Designing a nanobody against a GIY-YIG domain-containing protein

The target was a GIY-YIG domain-containing protein from Alphaproteobacteria: MRQFYVYILAKHRHGALYIGVTNDLIRRVYEHREGLAPGFTKWQGIKQLVYYEQHATAATAIQREKTMKGWPRAWKIQTIEELNPTWTDLYEEICR

The starting nanobody, numbered sequentially along its chain, was: EVQLVESGGGLVQPGGSLRLSCAASGVTSSNYEMGWFRQAPGKGREFVATHAVIGGSGRTNYADSVKGRFTISRDNAGNSVYLQMNSLRAEDTAVYYCLFEYVSRVRRGVTETYWGQGTQVTVSS

In silico complex, binder last:
């Protein structure tokens, strides 16, 4: 069964944010961390995984990413800090 | 346990209007997303509209196919959402499902998703 993820990358605590959706979180975050993903995140150095949420279907994940992209920055920060108040890079956590 | 009760479906002519309602009970989260997906025969469920609530404030989001025709709203006092559907078209015919979802505050990455039983909307000449 395939799992889908909506995730947030950050440059640093309260820094620039990027929201994405993927069916392979580890690979996608690795690509961002190594500068292998072209575009905004590479250019701005947005590499740290600070938030993720899992979805059983592509439809809800895609809807959720769309919704969250439209949120004010304060809502994005509040979402991160609810379970990650220190903005710890979660990459090693998801690789275990 | 979250429970969802949907109502308001029916048969209408093209150009007509319907109002769908969804009431949630058993809700313990103050931050959630609630709204509507729909499923036509032989297709997967597709997004229609949602209302996200964080810190008592709300924001709406719509599928491109329904923008300007459908309006989602919520009851400020309760956990109910409404979908006003205007200028209905044959392609809007589907079973409409209420969605309620929130992210766990206990386990990182866990999303709780609840669906209603669905209400039929039929747009026919």
């Amino acid at each position: 069964m395939r799992q889908f993820y909506v995730y947030i990358l950050a440059k640093h605590r309260h820094g620039a944010l990027y929201i994405g959706v993927t069916n392979d979180l580890i690979r996608r975050v690795y690509e961002h961390r190594e500068g292998l993903a072209p575009g905004f995140t590479k250019w701005q150095g947005i590499k740290q995984l600070v938030y993720y949420e899992q979805h059983a279907t592509a439809a809800t994940a895609i809807q959720r990413e769309k919704t969250m992209k439209g949120w004010p920055r304060a809502w994005k920060i509040q979402t991160i800090e609810e379970l990650n108040p220190t903005w710890t890079d979660l990459y090693e956590e998801i690789c275990r | 346990e979250v429970q969802l009760v949907e109502s308001g479906g029916g048969l209408v002519q093209p150009g007509g209007s319907l109002r769908l309602s969804c009431a949630a009970s058993g809700v313990t989260s103050s931050n959630y997303e609630m709204g509507w997906f729909r499923q036509a025969p032989g297709k997967g469920r597709e997004f229609v509209a949602t209302h996200a609530v964080i810190g008592g404030s709300g924001r709406t989001n719509y599928a491109d196919s329904v923008k300007g025709r459908f309006t989602i709203s919520r009851d400020n006092a309760g956990n109910s959402v409404y979908l006003q559907m205007n200028s209905l078209r044959a392609e809007d015919t589907a079973v409409y499902y209420c969605l309620f979802e929130y992210v766990s505050r206990v386990r990182r990455g866990v999303t709780e998703t609840y669906w209603g039983q669905g209400t039929q909307v039929t747009v026919s000449s």

All structures and binding changes here were predicted by computer, not measured.

1. We begin with E33→M in the nanobody's CDR1, which the calculation strongly disfavored. The glutamate had formed a salt bridge with the target's R64 and hydrogen bonds to its Q63 and T67. With methionine, the model could not place the nanobody reliably. Losing that polar network may have contributed, though this did not show that the charge itself was essential.

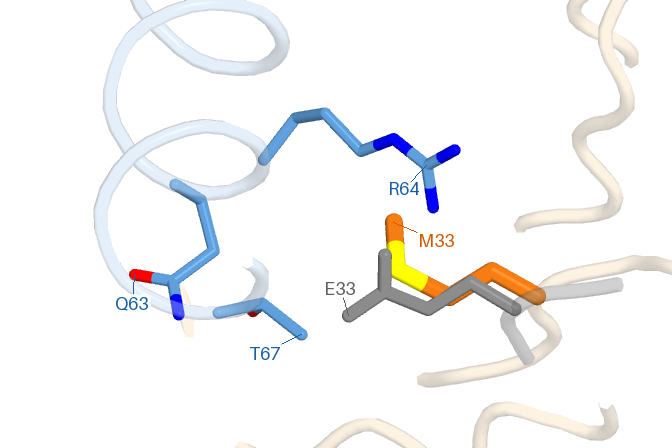
E33→M beside target Q63, R64 and T67, with the old side chain gray, the new one orange and target residues blue. In every panel, a dashed line is a polar contact in that particular model; the text counts only contacts that most of the models share.

2. R105→D, in CDR3, was heavily disfavored by the calculation. Arginine had lain against the target's E82 in a salt bridge, and the variant had no dependable binding arrangement. Setting one carboxylate opposite another probably turned attraction into repulsion.

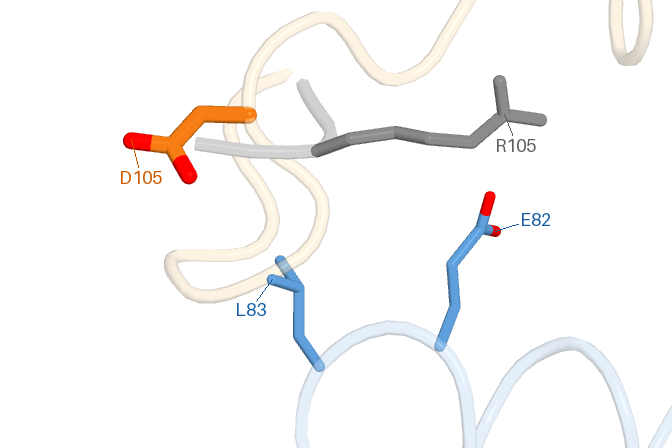
R105→D, overlaid on the earlier design's pose, near target E82 and L83.

3. This trial paired I54→M in CDR2 with T111→A in CDR3. The calculation favored the pair, which became the best design so far. Methionine, like isoleucine, nestled against the target's W71, W75 and Q78. Threonine had hydrogen-bonded to the backbone of target Q54; alanine made a backbone-to-backbone bond there and also touched target H55. Meanwhile, the nanobody's E33 and T50 lost their contacts with target Q63, and its R59 lost a bond to the backbone of target G70. Neither change could be credited alone.

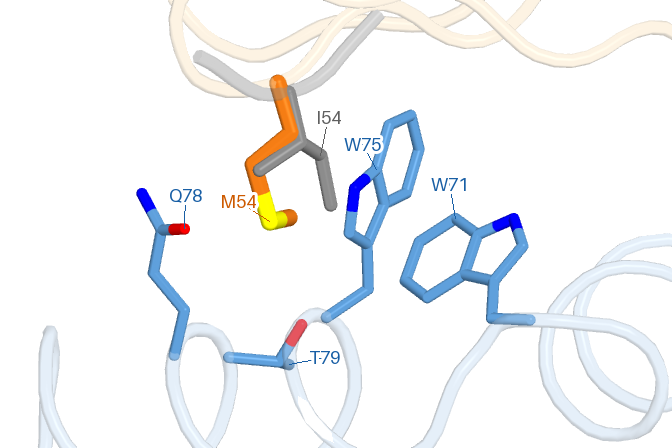
I54→M among target W71, W75, Q78 and T79.

4. Next came M54→V, and the calculation disfavored it. Valine reached the same target residues, W71, W75 and Q78, but a short, branched side chain may fit tryptophan rings less snugly than flexible methionine. The nanobody's E101 also gained a hydrogen bond to target H55 while coming close to the like-charged target E53, a possible further cost.

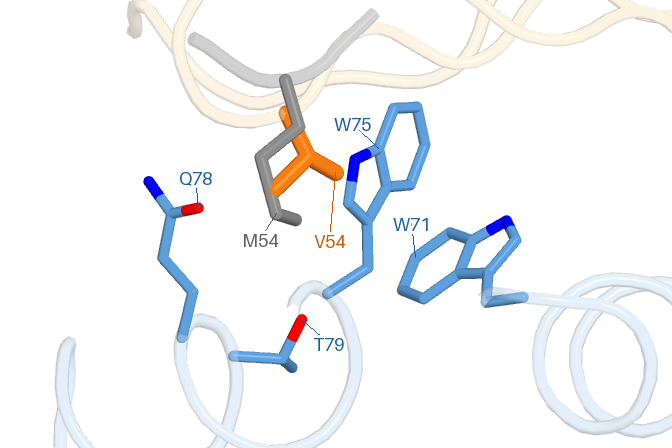
M54→V among target W71, W75, Q78 and T79.

5. With R108→F in CDR3, the calculation showed no real preference, so arginine stayed. Its salt bridge to target E93 gave way to phenylalanine contacts with target Y52, L83 and L90, and the nanobody's R105 lost its bridge to target E82. Hydrophobic packing apparently made up for the lost charge pairs.

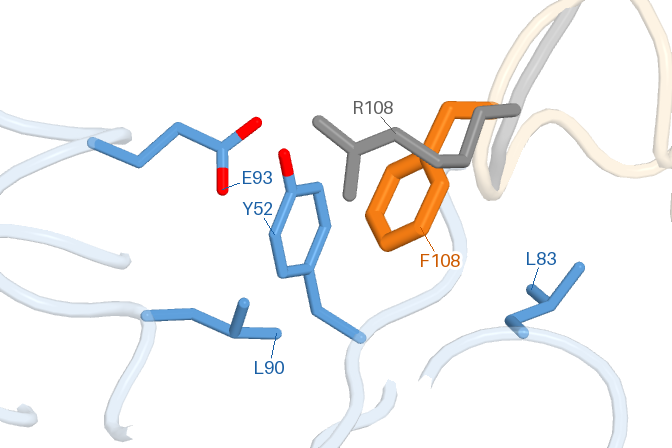
R108→F beside target Y52, L83, L90 and E93.

6. N31→K in CDR1 and G58→N in CDR2 were tried together and were disfavored by the calculation. Asparagine 31 had hydrogen-bonded to target E82. Lysine formed a salt bridge there and a hydrogen bond to target T79, but also brought its positive charge near target R64. Position 58 only grazed target W75 either way, and the nanobody's A52 lost contact with target W71. Repulsion may have offset the new bonds, but this trial could not separate the two changes.

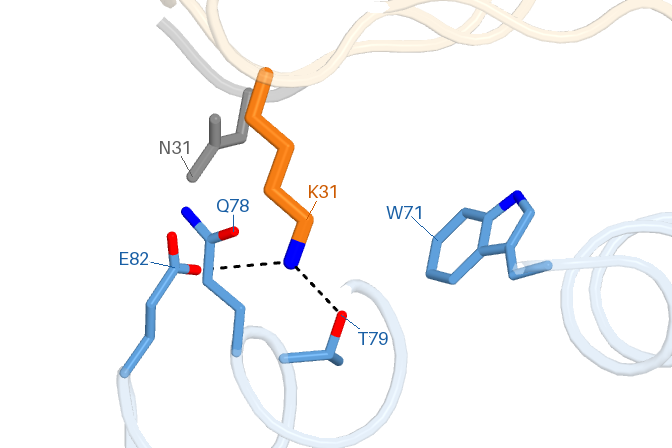
N31→K near target W71, Q78, T79 and E82.

7. R105→Y left the calculation essentially unmoved and was not kept. Tyrosine rested against target E82 in place of the salt bridge, while the nanobody's E33 and T50 regained contact with target Q63. Taken with the aspartate result, this suggested that position 105 could do without a positive charge but tolerated a negative one poorly.

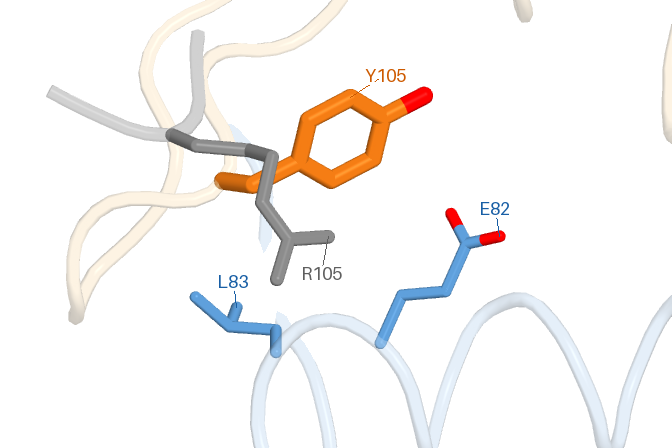
R105→Y beside target E82 and L83.

8. The neighboring CDR3 change S104→Y was sharply disfavored by the calculation. Serine had only brushed target L83, and with tyrosine no trustworthy model of the complex emerged. A residue that contributes little contact may still have little room, and the large ring perhaps crowded the interface or distorted the loop.

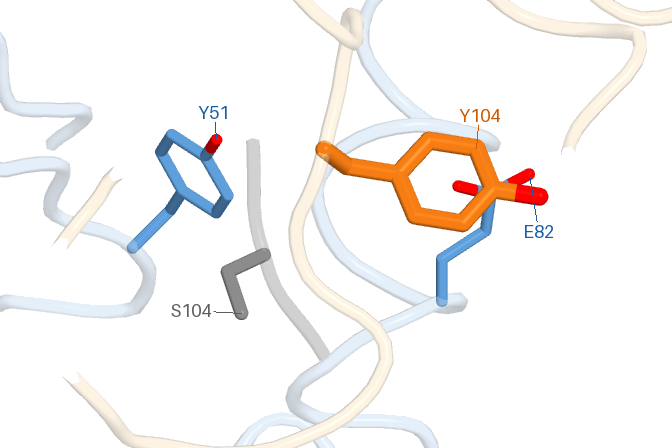
S104→Y, overlaid on the earlier design's pose, near target Y51 and E82.

9. T50→Q, in CDR2, was favored by the calculation and joined the best design so far. Threonine had scarcely reached T67, on a target helix, whereas glutamine lay against it and formed a hydrogen bond. The longer polar side chain seemed to close a gap, outweighing a lost contact between the nanobody's A52 and target W71.

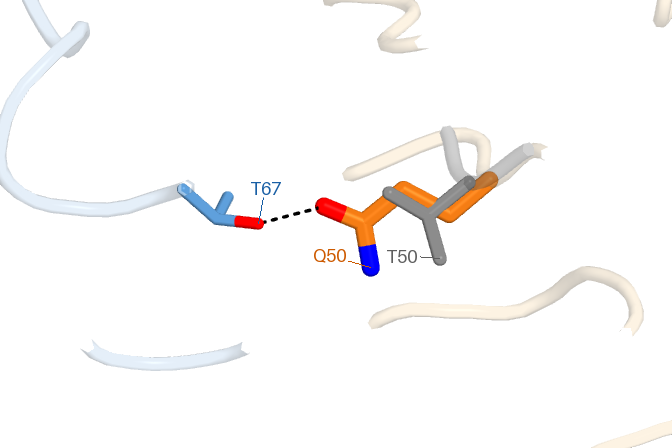
T50→Q beside target T67.

10. Back in CDR3, the calculation favored A111→V, and it was carried forward. Valine preserved the backbone bond to target Q54 and the contact with H55, and also reached target E53, which the nanobody's V103 stopped touching. Valine suits an extended backbone, and it plausibly covered more of this target strand without disturbing the pairing.

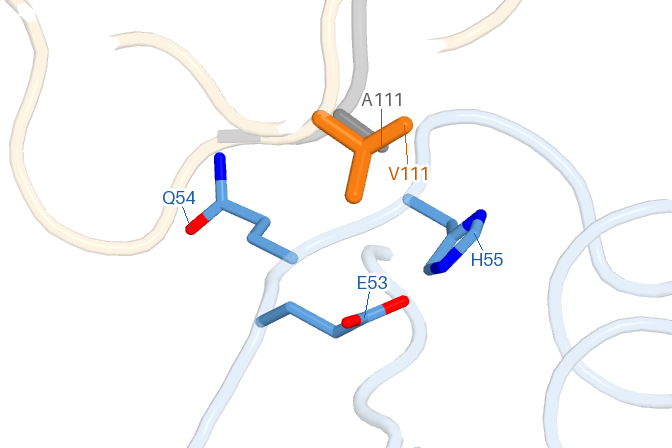
A111→V along target E53, Q54 and H55.

11. L99→G, at the base of CDR3, was disfavored by the calculation. Leucine had made only glancing contact with target T60, and glycine made no lasting contact, although the nanobody's V111 gained one with target Q54. So small a loss hardly explained the result; glycine may have removed internal support for the loop.

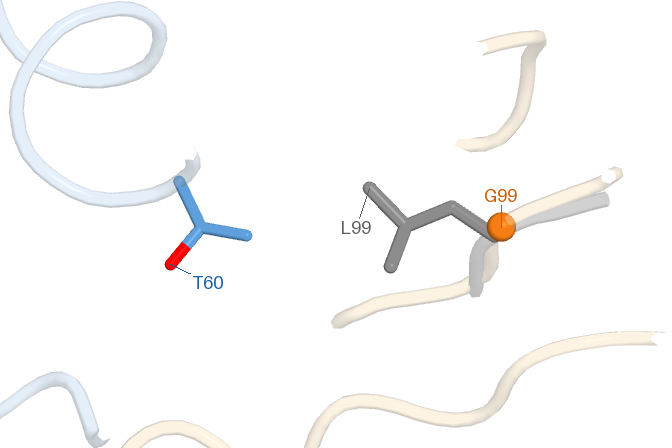
L99→G near target T60.

12. The calculation disfavored N31→L. Asparagine's hydrogen bond to target E82 dwindled to a faint touch, since leucine has no side-chain donor to offer a carboxylate. An added contact between the nanobody's V111 and target Q54 evidently did not compensate. Asparagine had now outperformed both alternatives, though lysine was never tested alone.

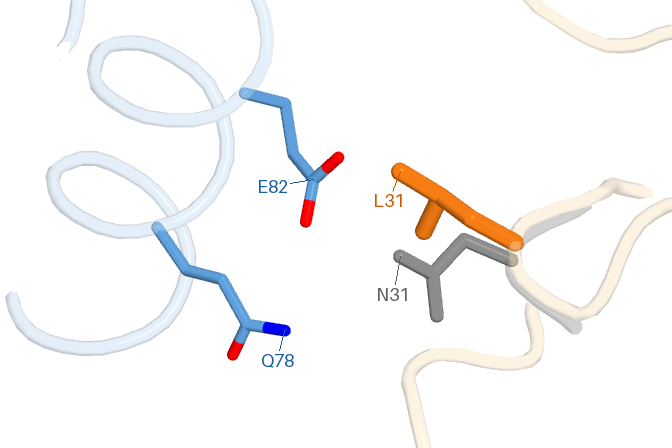
N31→L near target Q78 and E82.

13. G58→T was neither favored nor disfavored by the calculation, and glycine remained. Both residues merely skimmed target W75, although the nanobody's adjacent S57 gained contact with that ring. Position 58 appeared peripheral enough to accept a small side chain without benefiting from it.

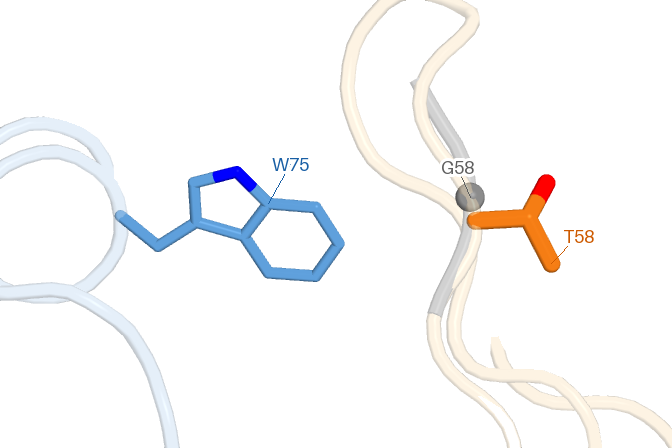
G58→T near target W75.

14. E33→W came out about level in the calculation and was not adopted. Tryptophan gave up the salt bridge to target R64 but still lay against that residue. Elsewhere, the nanobody's V111 gained contact with target Q54, and its Q50 lost packing against target T67. An aromatic ring can interact well with arginine, which might explain why tryptophan was tolerated where methionine was not, although methionine had been tested in an earlier design.

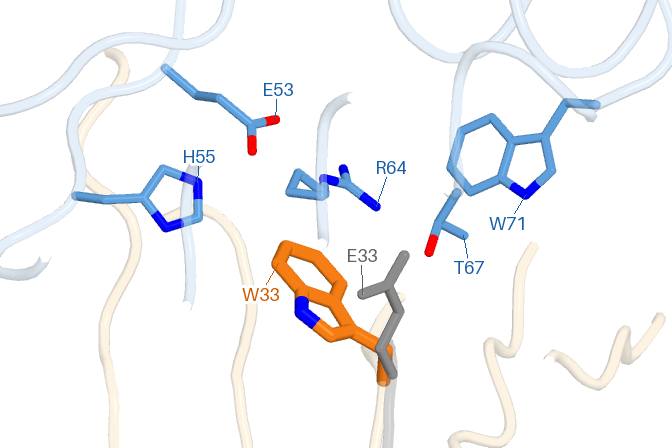
E33→W among target E53, H55, R64, T67 and W71.

15. For V110→H in CDR3, the calculation again found little difference, and valine stayed. Valine had hardly met target Q54, while histidine leaned against it and formed a hydrogen bond. The contacts did not explain why this brought no predicted gain.

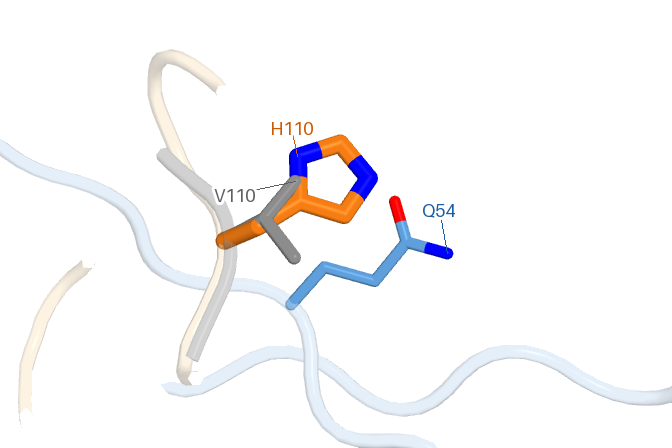
V110→H beside target Q54.

16. V111→L was disfavored by the calculation. Leucine still touched target E53 and H55, but the backbone bond to target Q54 disappeared, as did the bond from the nanobody's N31 to target E82. New contacts from the nanobody's V103 to target Y51, and from its R108 to target Y52 and L90, did not make up the difference. The larger side chain probably pushed the loop away from its strand pairing.

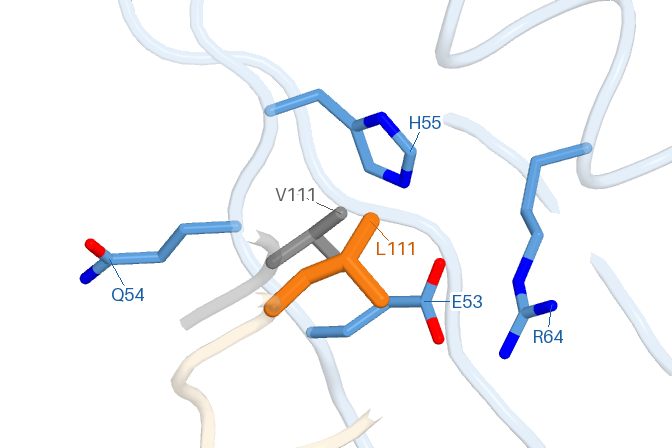
V111→L near target E53, Q54, H55 and R64.

The best design overall came from trial 10 and carried T50→Q, I54→M and T111→V. The calculation strongly favored it over the start, and its interface was predicted with confidence.

Its sequence was: EVQLVESGGGLVQPGGSLRLSCAASGVTSSNYEMGWFRQAPGKGREFVAQHAVMGGSGRTNYADSVKGRFTISRDNAGNSVYLQMNSLRAEDTAVYYCLFEYVSRVRRGVVETYWGQGTQVTVSS

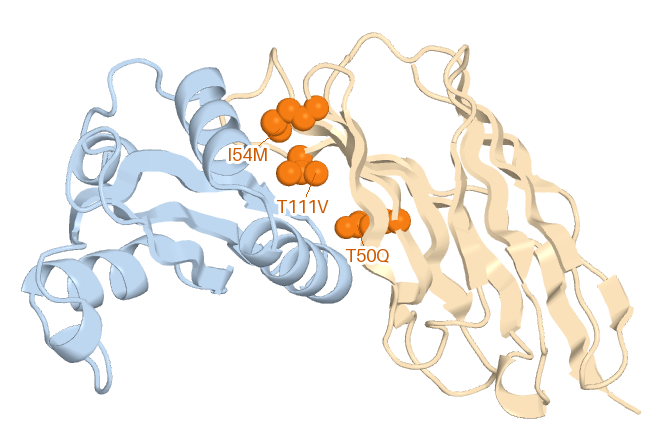
The final complex, with the target pale blue, the nanobody pale orange and side chains that differ from the start as orange spheres.

So what did this target want from a binder? Along its strand, the predictions favored backbone pairing of the nanobody's G109 and V111 with target Q54, and valine suited position 111 better than alanine or leucine. On its helices, they favored a glutamine at nanobody position 50 to reach target T67, methionine over valine at 54 against target W71 and W75, and a neutral hydrogen-bond donor at 31 for target E82.

The nanobody's F37, F47 and W115 covered target A59, T60 and Q63, and its R59 lay against target P72 and W75, though none was varied. Its E33 and R108 paired with target R64 and E93, yet aromatic residues did about as well at both positions, as tyrosine did at 105.

The changes to avoid in the nanobody, according to the predictions, were above all a negative charge at 105, a bulky ring at 104 and methionine at 33, followed by glycine at 99, leucine at 31 and anything that broke the backbone pairing with the target's strand.